# An antibody Fv against a Hydrogenophaga multiubiquitin domain protein

The target was a multiubiquitin domain-containing protein from an unclassified Hydrogenophaga, possibly just one domain of it.

Target sequence: MTAENTSAAKDSDRKQVYKITIDKVHFDVLQPLISGAALLQLAGKVPVDQFGVYIKRKGAQPERIGLDEDVDLREPGVEHFVTLPLDQTEG

Starting Fv: VH: DVKLVESGGGLVKPGGSLKLSCAASGFTFSVYIMSWVRQTPEKRLEWVAIILPDGKNKYYSDSVKGRFTISRDNAKNTLYLQMSSLKSEDTAMYYCTRQQRPRGSGSGFDYWGQGTSVTVSS VL: DIQMTQSPASLSASVGETVTITCRASGNILNFLAWYQQKQGKSPQLLVYNANKLEDGVPSRFSGSGSGTQYSLKINSLQPEDFGSYYCQHSLSSPYTFGGGTKLEIK

The starting site ran from the target's helical A37, Q41 and L42, through a loop carrying V46 and P47, to V48, D49 and Q50, with L67 and D68 nearby. Every structure and binding outcome here was computed, and nothing was measured. Each variant was compared with the template, meaning the best design up to that point. Numbering runs sequentially along each chain, not by an antibody scheme.

## CDR-H3, CDR-H2 and CDR-L3

The first swap, heavy-chain P102→Y, replaced a CDR-H3 proline that lay against target Q41 and L42. Predicted affinity rose, and the variant became the template. The tyrosine only grazed target A3, E4 and L42, while heavy-chain I33 gained contact with target G44 and V46. Removing proline's backbone constraint may have let the heavy chain settle differently, since the ring's own contacts explained little.

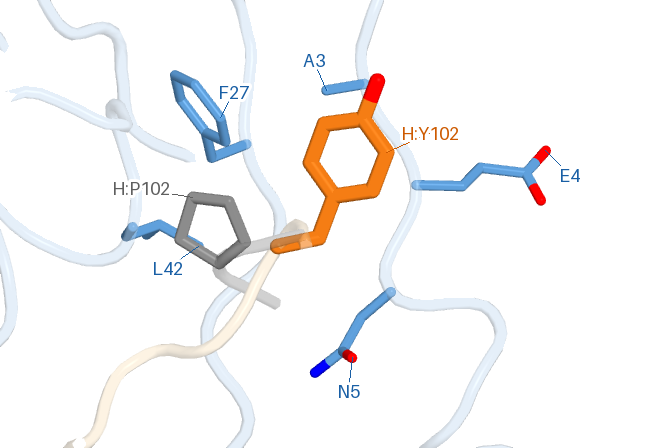
Heavy-chain P102→Y near target A3, E4 and L42, with the old binder laid onto the new pose, the old side chain gray, the new one orange and target residues blue. Dashes in these pictures mark polar contacts in a single prediction; the discussion ignores those that don't recur across predictions.

In CDR-H2, heavy-chain L52→N changed a leucine resting on target V46 and F51. The modelled interaction got weaker, so the template kept leucine. The asparagine made no lasting contact with the target. In this setting, it apparently gave up nonpolar packing without finding a partner for its amide.

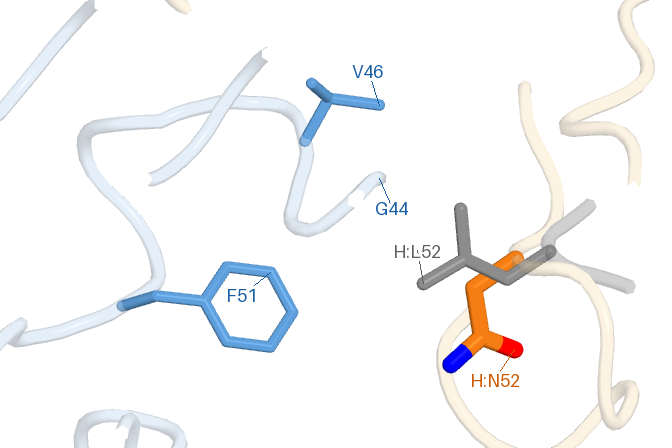
Heavy-chain L52→N with target G44, V46 and F51.

Light-chain L92→A shortened a CDR-L3 side chain that touched target V48. The variant was predicted to bind far worse and was dropped. It could not be placed reliably on the target. Leucine may have supported the loop as well as covering the valine, but the contacts could not settle this.

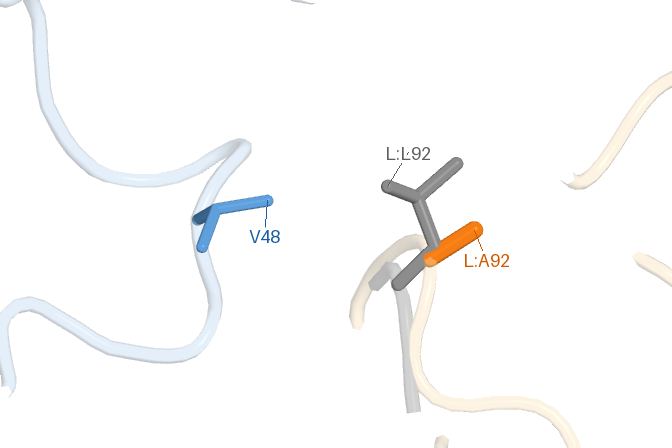
Light-chain L92→A near target V48, with the variant laid onto the earlier design's pose.

## Around target L42 and V46

One variant combined heavy-chain I33→P and G104→L. The CDR-H1 isoleucine had packed against target G44 and V46, while the CDR-H3 glycine had only brushed target A38 and L42. The pair came out ahead in the prediction, and both swaps entered the template.

The proline kept the V46 contact, and the leucine reached target V29, Q31 and L42. Heavy-chain Q99 met target V46, the backbone of heavy-chain Q100 hydrogen-bonded to target Q41, and heavy-chain R101 bonded to the backbone of target A43. Light-chain F32 and L92 lost their contacts with target Q41 and V48, respectively. The heavy chain seemed to fit more closely, though this variant alone could not divide the credit.

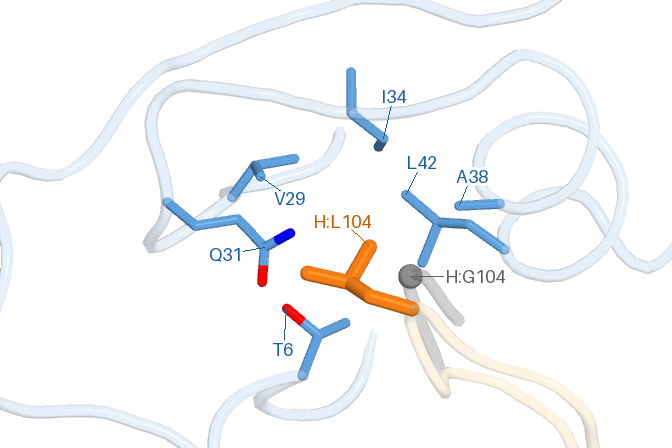
Heavy-chain G104→L with target V29, Q31, A38 and L42.

Heavy-chain L52→N was then made on the new template, where the leucine still lay on target V46 and F51. Predicted affinity rose sharply, and the asparagine was carried forward. This time it hydrogen-bonded to the backbone of target V46, and heavy-chain P53 closed onto target G44. The preceding pair of swaps had probably brought the amide within reach of a partner. Hydrogen bonds demand precise geometry, so the same swap can have opposite effects in different backgrounds.

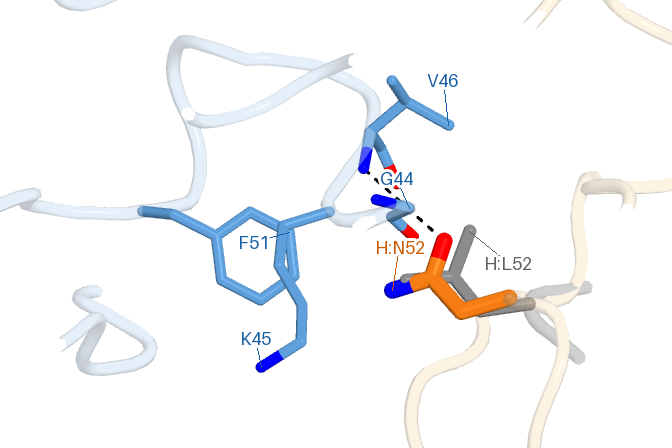
Heavy-chain L52→N with target G44, K45, V46 and F51.

Heavy-chain P33→F put an aromatic ring in place of the proline touching target V46. The swap was predicted to destabilize the complex severely, and proline stayed. No dependable binding arrangement emerged. Phenylalanine was plausibly too bulky for the space beside the target loop.

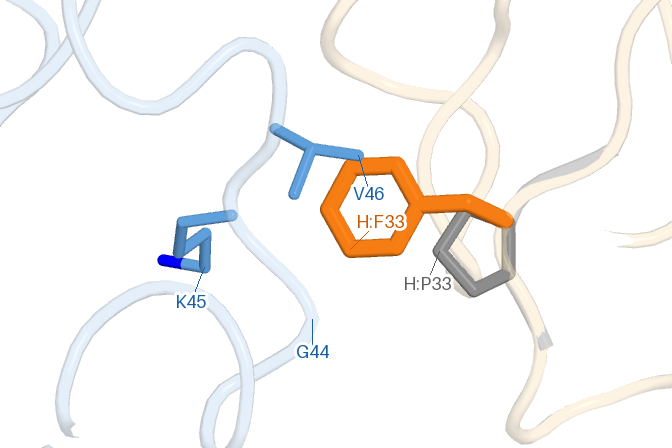
Heavy-chain P33→F near target G44, K45 and V46, with the variant laid onto the earlier design's pose.

## CDR-H3 and the target helix

Heavy-chain R101→W replaced an arginine that now hydrogen-bonded to the backbone of target L42 and lay against L42 and G44. The variant finished far behind in the prediction and was set aside. Tryptophan touched more of the target, including M1, F27, L42, A43 and G44, and light-chain F32 regained target Q41. However, the backbone bond disappeared, and heavy-chain P53 left target G44. Backbone carbonyls at a helix end suit a positively charged donor, and broader packing apparently could not substitute.

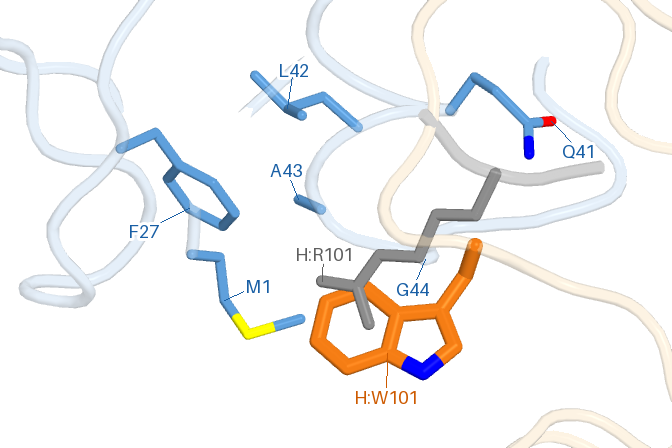
Heavy-chain R101→W with target M1, F27, L42, A43 and G44.

Heavy-chain S105→Y and G106→N were made together. The serine's backbone had bonded to target Q41, which the glycine barely reached. Predicted affinity fell, and neither swap was kept. The tyrosine's backbone bonded to target D11 instead, while the asparagine packed against Q41 and bonded to it through its backbone. Heavy-chain P33 gained target G44, but heavy-chain S107 lost a bond to Q41 and heavy-chain Q99 left target V46. The larger pair may have distorted the turn around Q41.

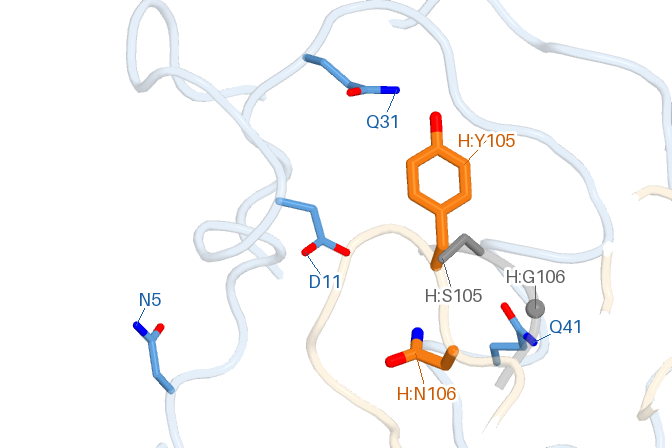
Heavy-chain S105→Y and G106→N with target N5, D11, Q31 and Q41.

Heavy-chain L104→G removed the side chain lying against target N5, Q31 and L42. The modelled interaction became much weaker, so leucine remained. Glycine merely skimmed target A38, and heavy-chain R101 lost contact with target G44, although light-chain L92 gained a backbone bond to target D49. This lone reversal showed that the leucine mattered in the model, probably by filling space beside L42 and steadying CDR-H3.

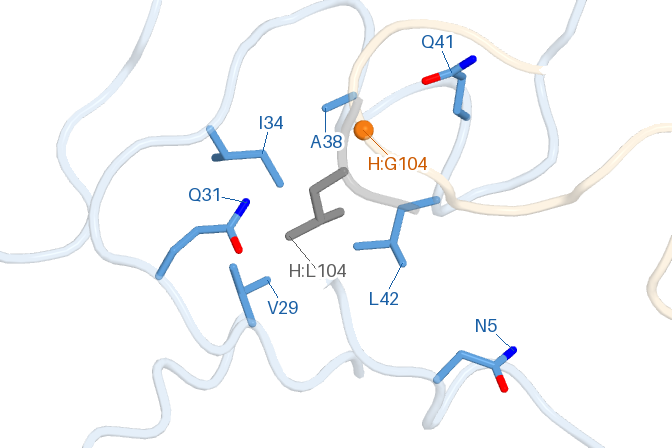
Heavy-chain L104→G with target N5, Q31, A38 and L42.

## Along the target's G44 to F51 segment

The next variant paired heavy-chain Y102→V with light-chain S94→T. In the template, the tyrosine rested on target M1, A3 and L42. The serine touched target P47 and Q50 and bonded through its backbone to D49. This combination was predicted to bind much worse and was discarded. Its position on the target was uncertain. Both new residues branch close to the backbone and could have strained their loops, but neither could be blamed individually.

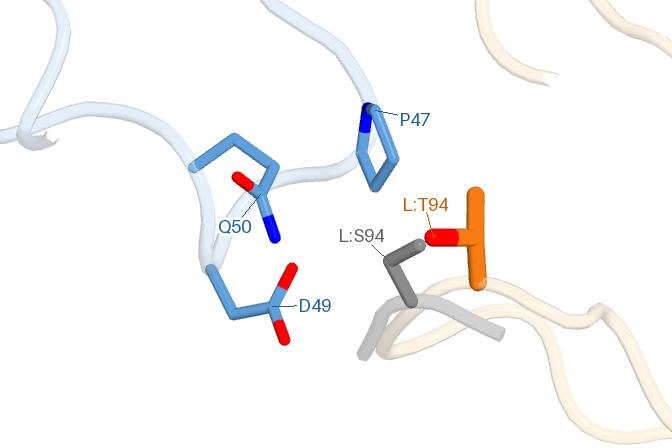
Light-chain S94→T with target P47, D49 and Q50.

Heavy-chain Y59→L changed a CDR-H2 tyrosine spanning target P47, Q50 and F51. Predicted affinity fell steeply, and the tyrosine was retained. The model gave no trustworthy placement for the variant. Flat aromatic rings pack well against proline and phenylalanine, and leucine probably could not cover the same surface.

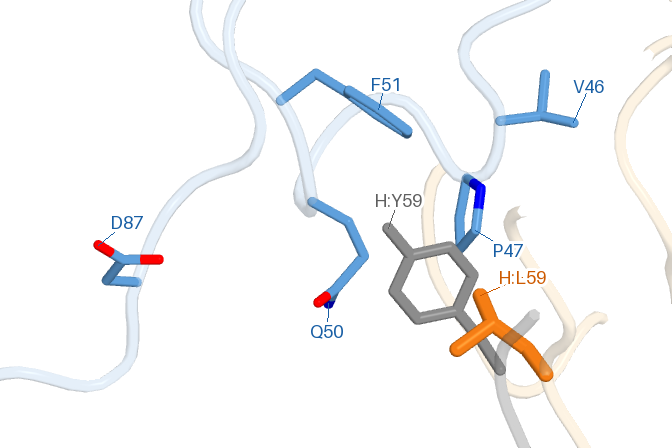
Heavy-chain Y59→L with target P47, Q50 and F51.

Heavy-chain R101→Q was combined with light-chain S93→D. The arginine had bonded to the target's L42 backbone and touched L42 and G44, and the serine had touched target D49. The pair was predicted to destabilize the complex greatly and was not adopted. No convincing docked structure resulted. Glutamine lacks arginine's reach and charge, while aspartate would put a negative charge beside D49, so either could have been responsible.

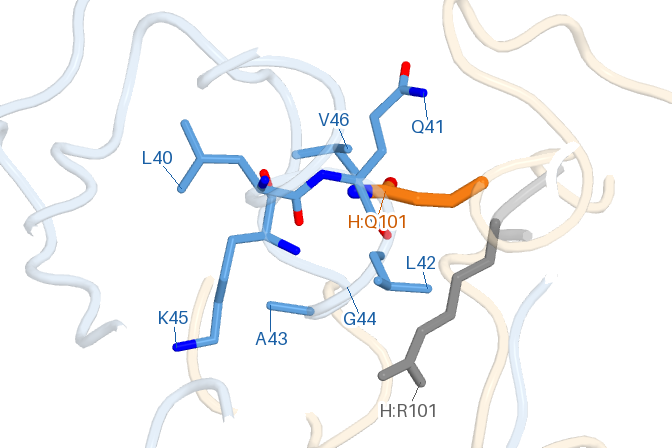
Heavy-chain R101→Q near target L42, A43 and G44, with the variant laid onto the earlier design's pose.

Heavy-chain P33→I restored the starting residue where proline touched target V46. The variant came out far behind in the prediction, leaving proline in place. Isoleucine contacted both target G44 and V46, and light-chain L92 regained target V48. Yet heavy-chain Q99 lost V46, heavy-chain R101 lost G44, and light-chain S94 lost its backbone bond to target D49. Together with the phenylalanine result, this suggested that a compact, rigid residue let the neighbouring loops seat properly.

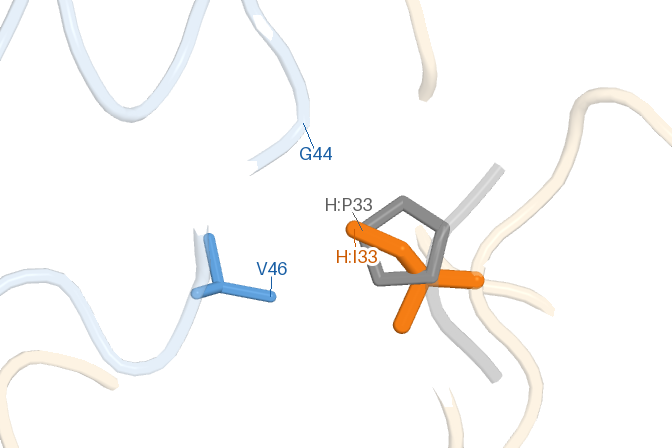
Heavy-chain P33→I with target G44 and V46.

Light-chain S93→V altered the serine next to target D49. Predicted affinity was essentially unchanged, and the template kept serine. Valine made the same contact, so the hydroxyl seemed dispensable. The heavy-chain K58 backbone and Y59 also formed hydrogen bonds to target Q88, without evident net benefit.

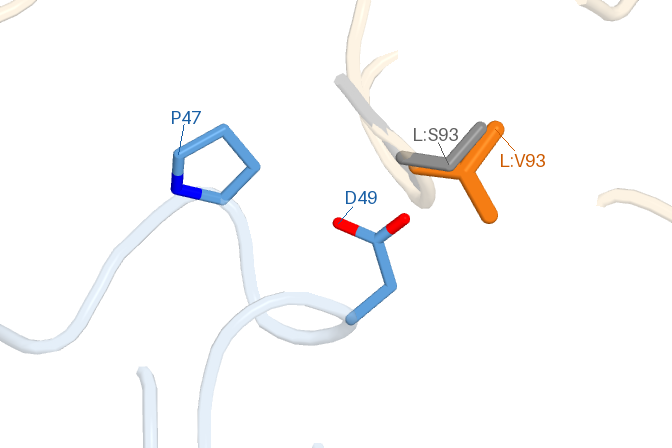
Light-chain S93→V with target P47 and D49.

## The light-chain loops and the target's N-terminus

Heavy-chain R101→Y accompanied light-chain K53→W. The arginine had its backbone bond to target L42 and its contacts with L42 and G44, whereas the CDR-L2 lysine had no steady partner on the target. The modelled interaction weakened greatly, and both swaps were rejected. The new tyrosine touched target M1 and G44 without making the bond, the tryptophan reached target N5 and S7, and heavy-chain Y102 lost M1. The result fitted a need for arginine, although the light-chain swap could also have contributed.

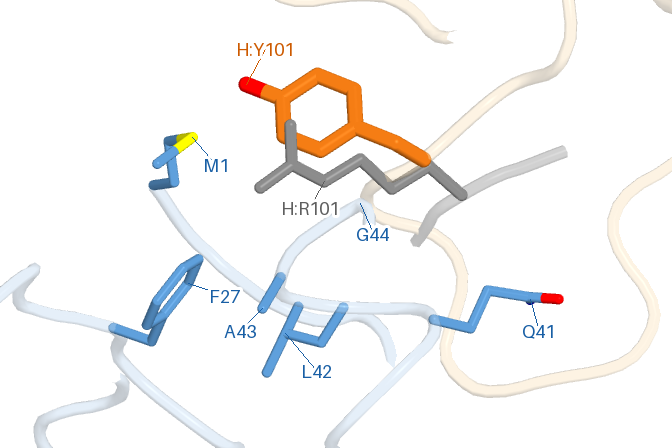
Heavy-chain R101→Y with target M1, L42, A43 and G44.

Heavy-chain V31→Y and light-chain Y96→D replaced residues touching target M1 and P47, respectively. The variant was predicted to bind far worse, and the template stood. Each new side chain made only glancing contact with its partner, and heavy-chain I50 and light-chain S94 both lost P47. Putting a charge beside this nonpolar ring was a plausible cause, though the two swaps were not separated.

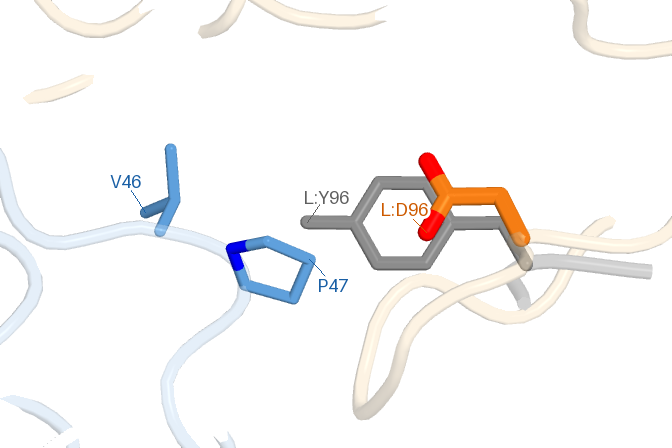
Light-chain Y96→D with target V46 and P47.

Light-chain L30→Y and Y96→N changed a CDR-L1 leucine on target D68 and the CDR-L3 tyrosine on target P47. Predicted affinity fell, so neither was carried forward. The new tyrosine preserved the D68 contact, but the asparagine had no consistent contact with the target. Uncovering P47 was the likelier cost, although again it was not isolated.

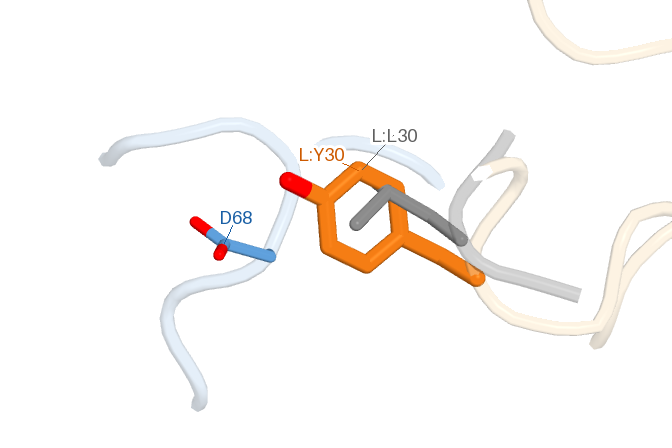
Light-chain L30→Y with target D68.

Heavy-chain Y102→P and L104→G returned two CDR-H3 positions to their starting residues. The tyrosine had covered target M1, A3 and L42, and the leucine target N5, Q31 and L42. The variant landed far behind in the prediction and was not kept. Proline only grazed target Q41, and glycine A38 and Q41. Heavy-chain R101 lost target G44, while heavy-chain P33 gained it and the heavy-chain G106 backbone bonded to Q41. Those gains apparently could not replace the packing around L42, in agreement with the earlier single swaps.

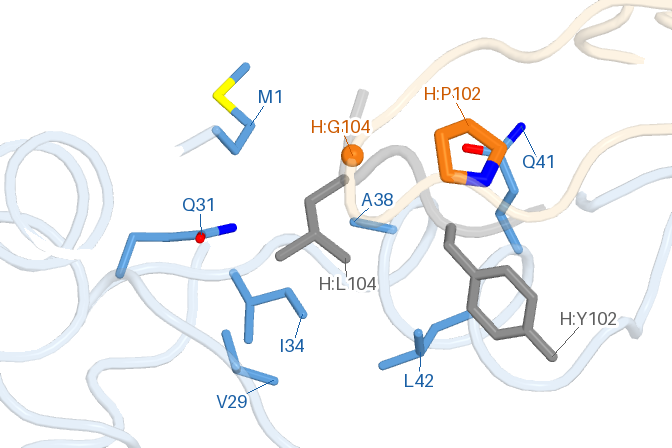
Heavy-chain L104→G and Y102→P with target M1, Q31, A38, Q41 and L42.

## What this target wants from a binder

The best design carried heavy-chain I33→P, L52→N, P102→Y and G104→L, with the light chain unchanged. It was predicted to bind far better than the starting Fv, and its interface was modelled with confidence.

Final Fv: VH: DVKLVESGGGLVKPGGSLKLSCAASGFTFSVYPMSWVRQTPEKRLEWVAIINPDGKNKYYSDSVKGRFTISRDNAKNTLYLQMSSLKSEDTAMYYCTRQQRYRLSGSGFDYWGQGTSVTVSS VL: DIQMTQSPASLSASVGETVTITCRASGNILNFLAWYQQKQGKSPQLLVYNANKLEDGVPSRFSGSGSGTQYSLKINSLQPEDFGSYYCQHSLSSPYTFGGGTKLEIK

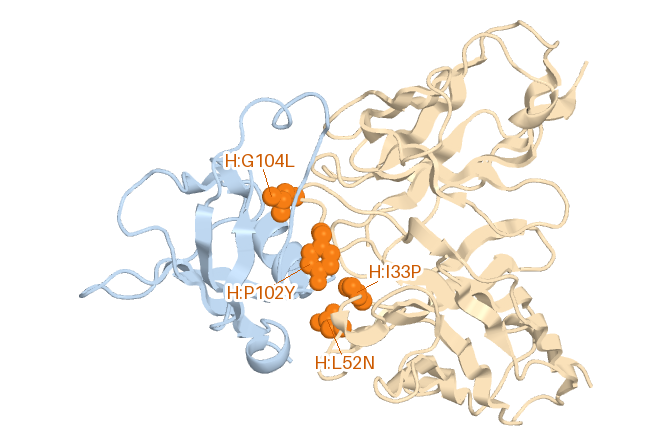
The whole final complex, with the target pale blue, the binder pale orange and side chains that differ from the start shown as orange spheres.

Around target L42, the predictions favored a long, positive hydrogen-bond donor at heavy-chain 101, tyrosine over proline at heavy-chain 102, and a nonpolar side chain such as leucine at heavy-chain 104. They also favored retaining the small residues at heavy-chain 105 and 106, in the turn that bonded to target Q41.

Beside target V46, they favored compact proline at heavy-chain 33 and asparagine at heavy-chain 52, the latter only once heavy-chain P33 and L104 were present. Over target P47, they favored aromatic cover from heavy-chain Y59 and probably light-chain Y96, which was changed only in pairs. Light-chain L92 was preferred to alanine in an early template, while light-chain 93 accepted serine or valine.

The predictions argued against larger side chains at heavy-chain 33, aromatic replacements for heavy-chain R101, and stripping nonpolar cover from target L42 or P47. Extra contacts did not reliably raise predicted affinity, especially when they came at the expense of hydrogen bonds to the target's backbone.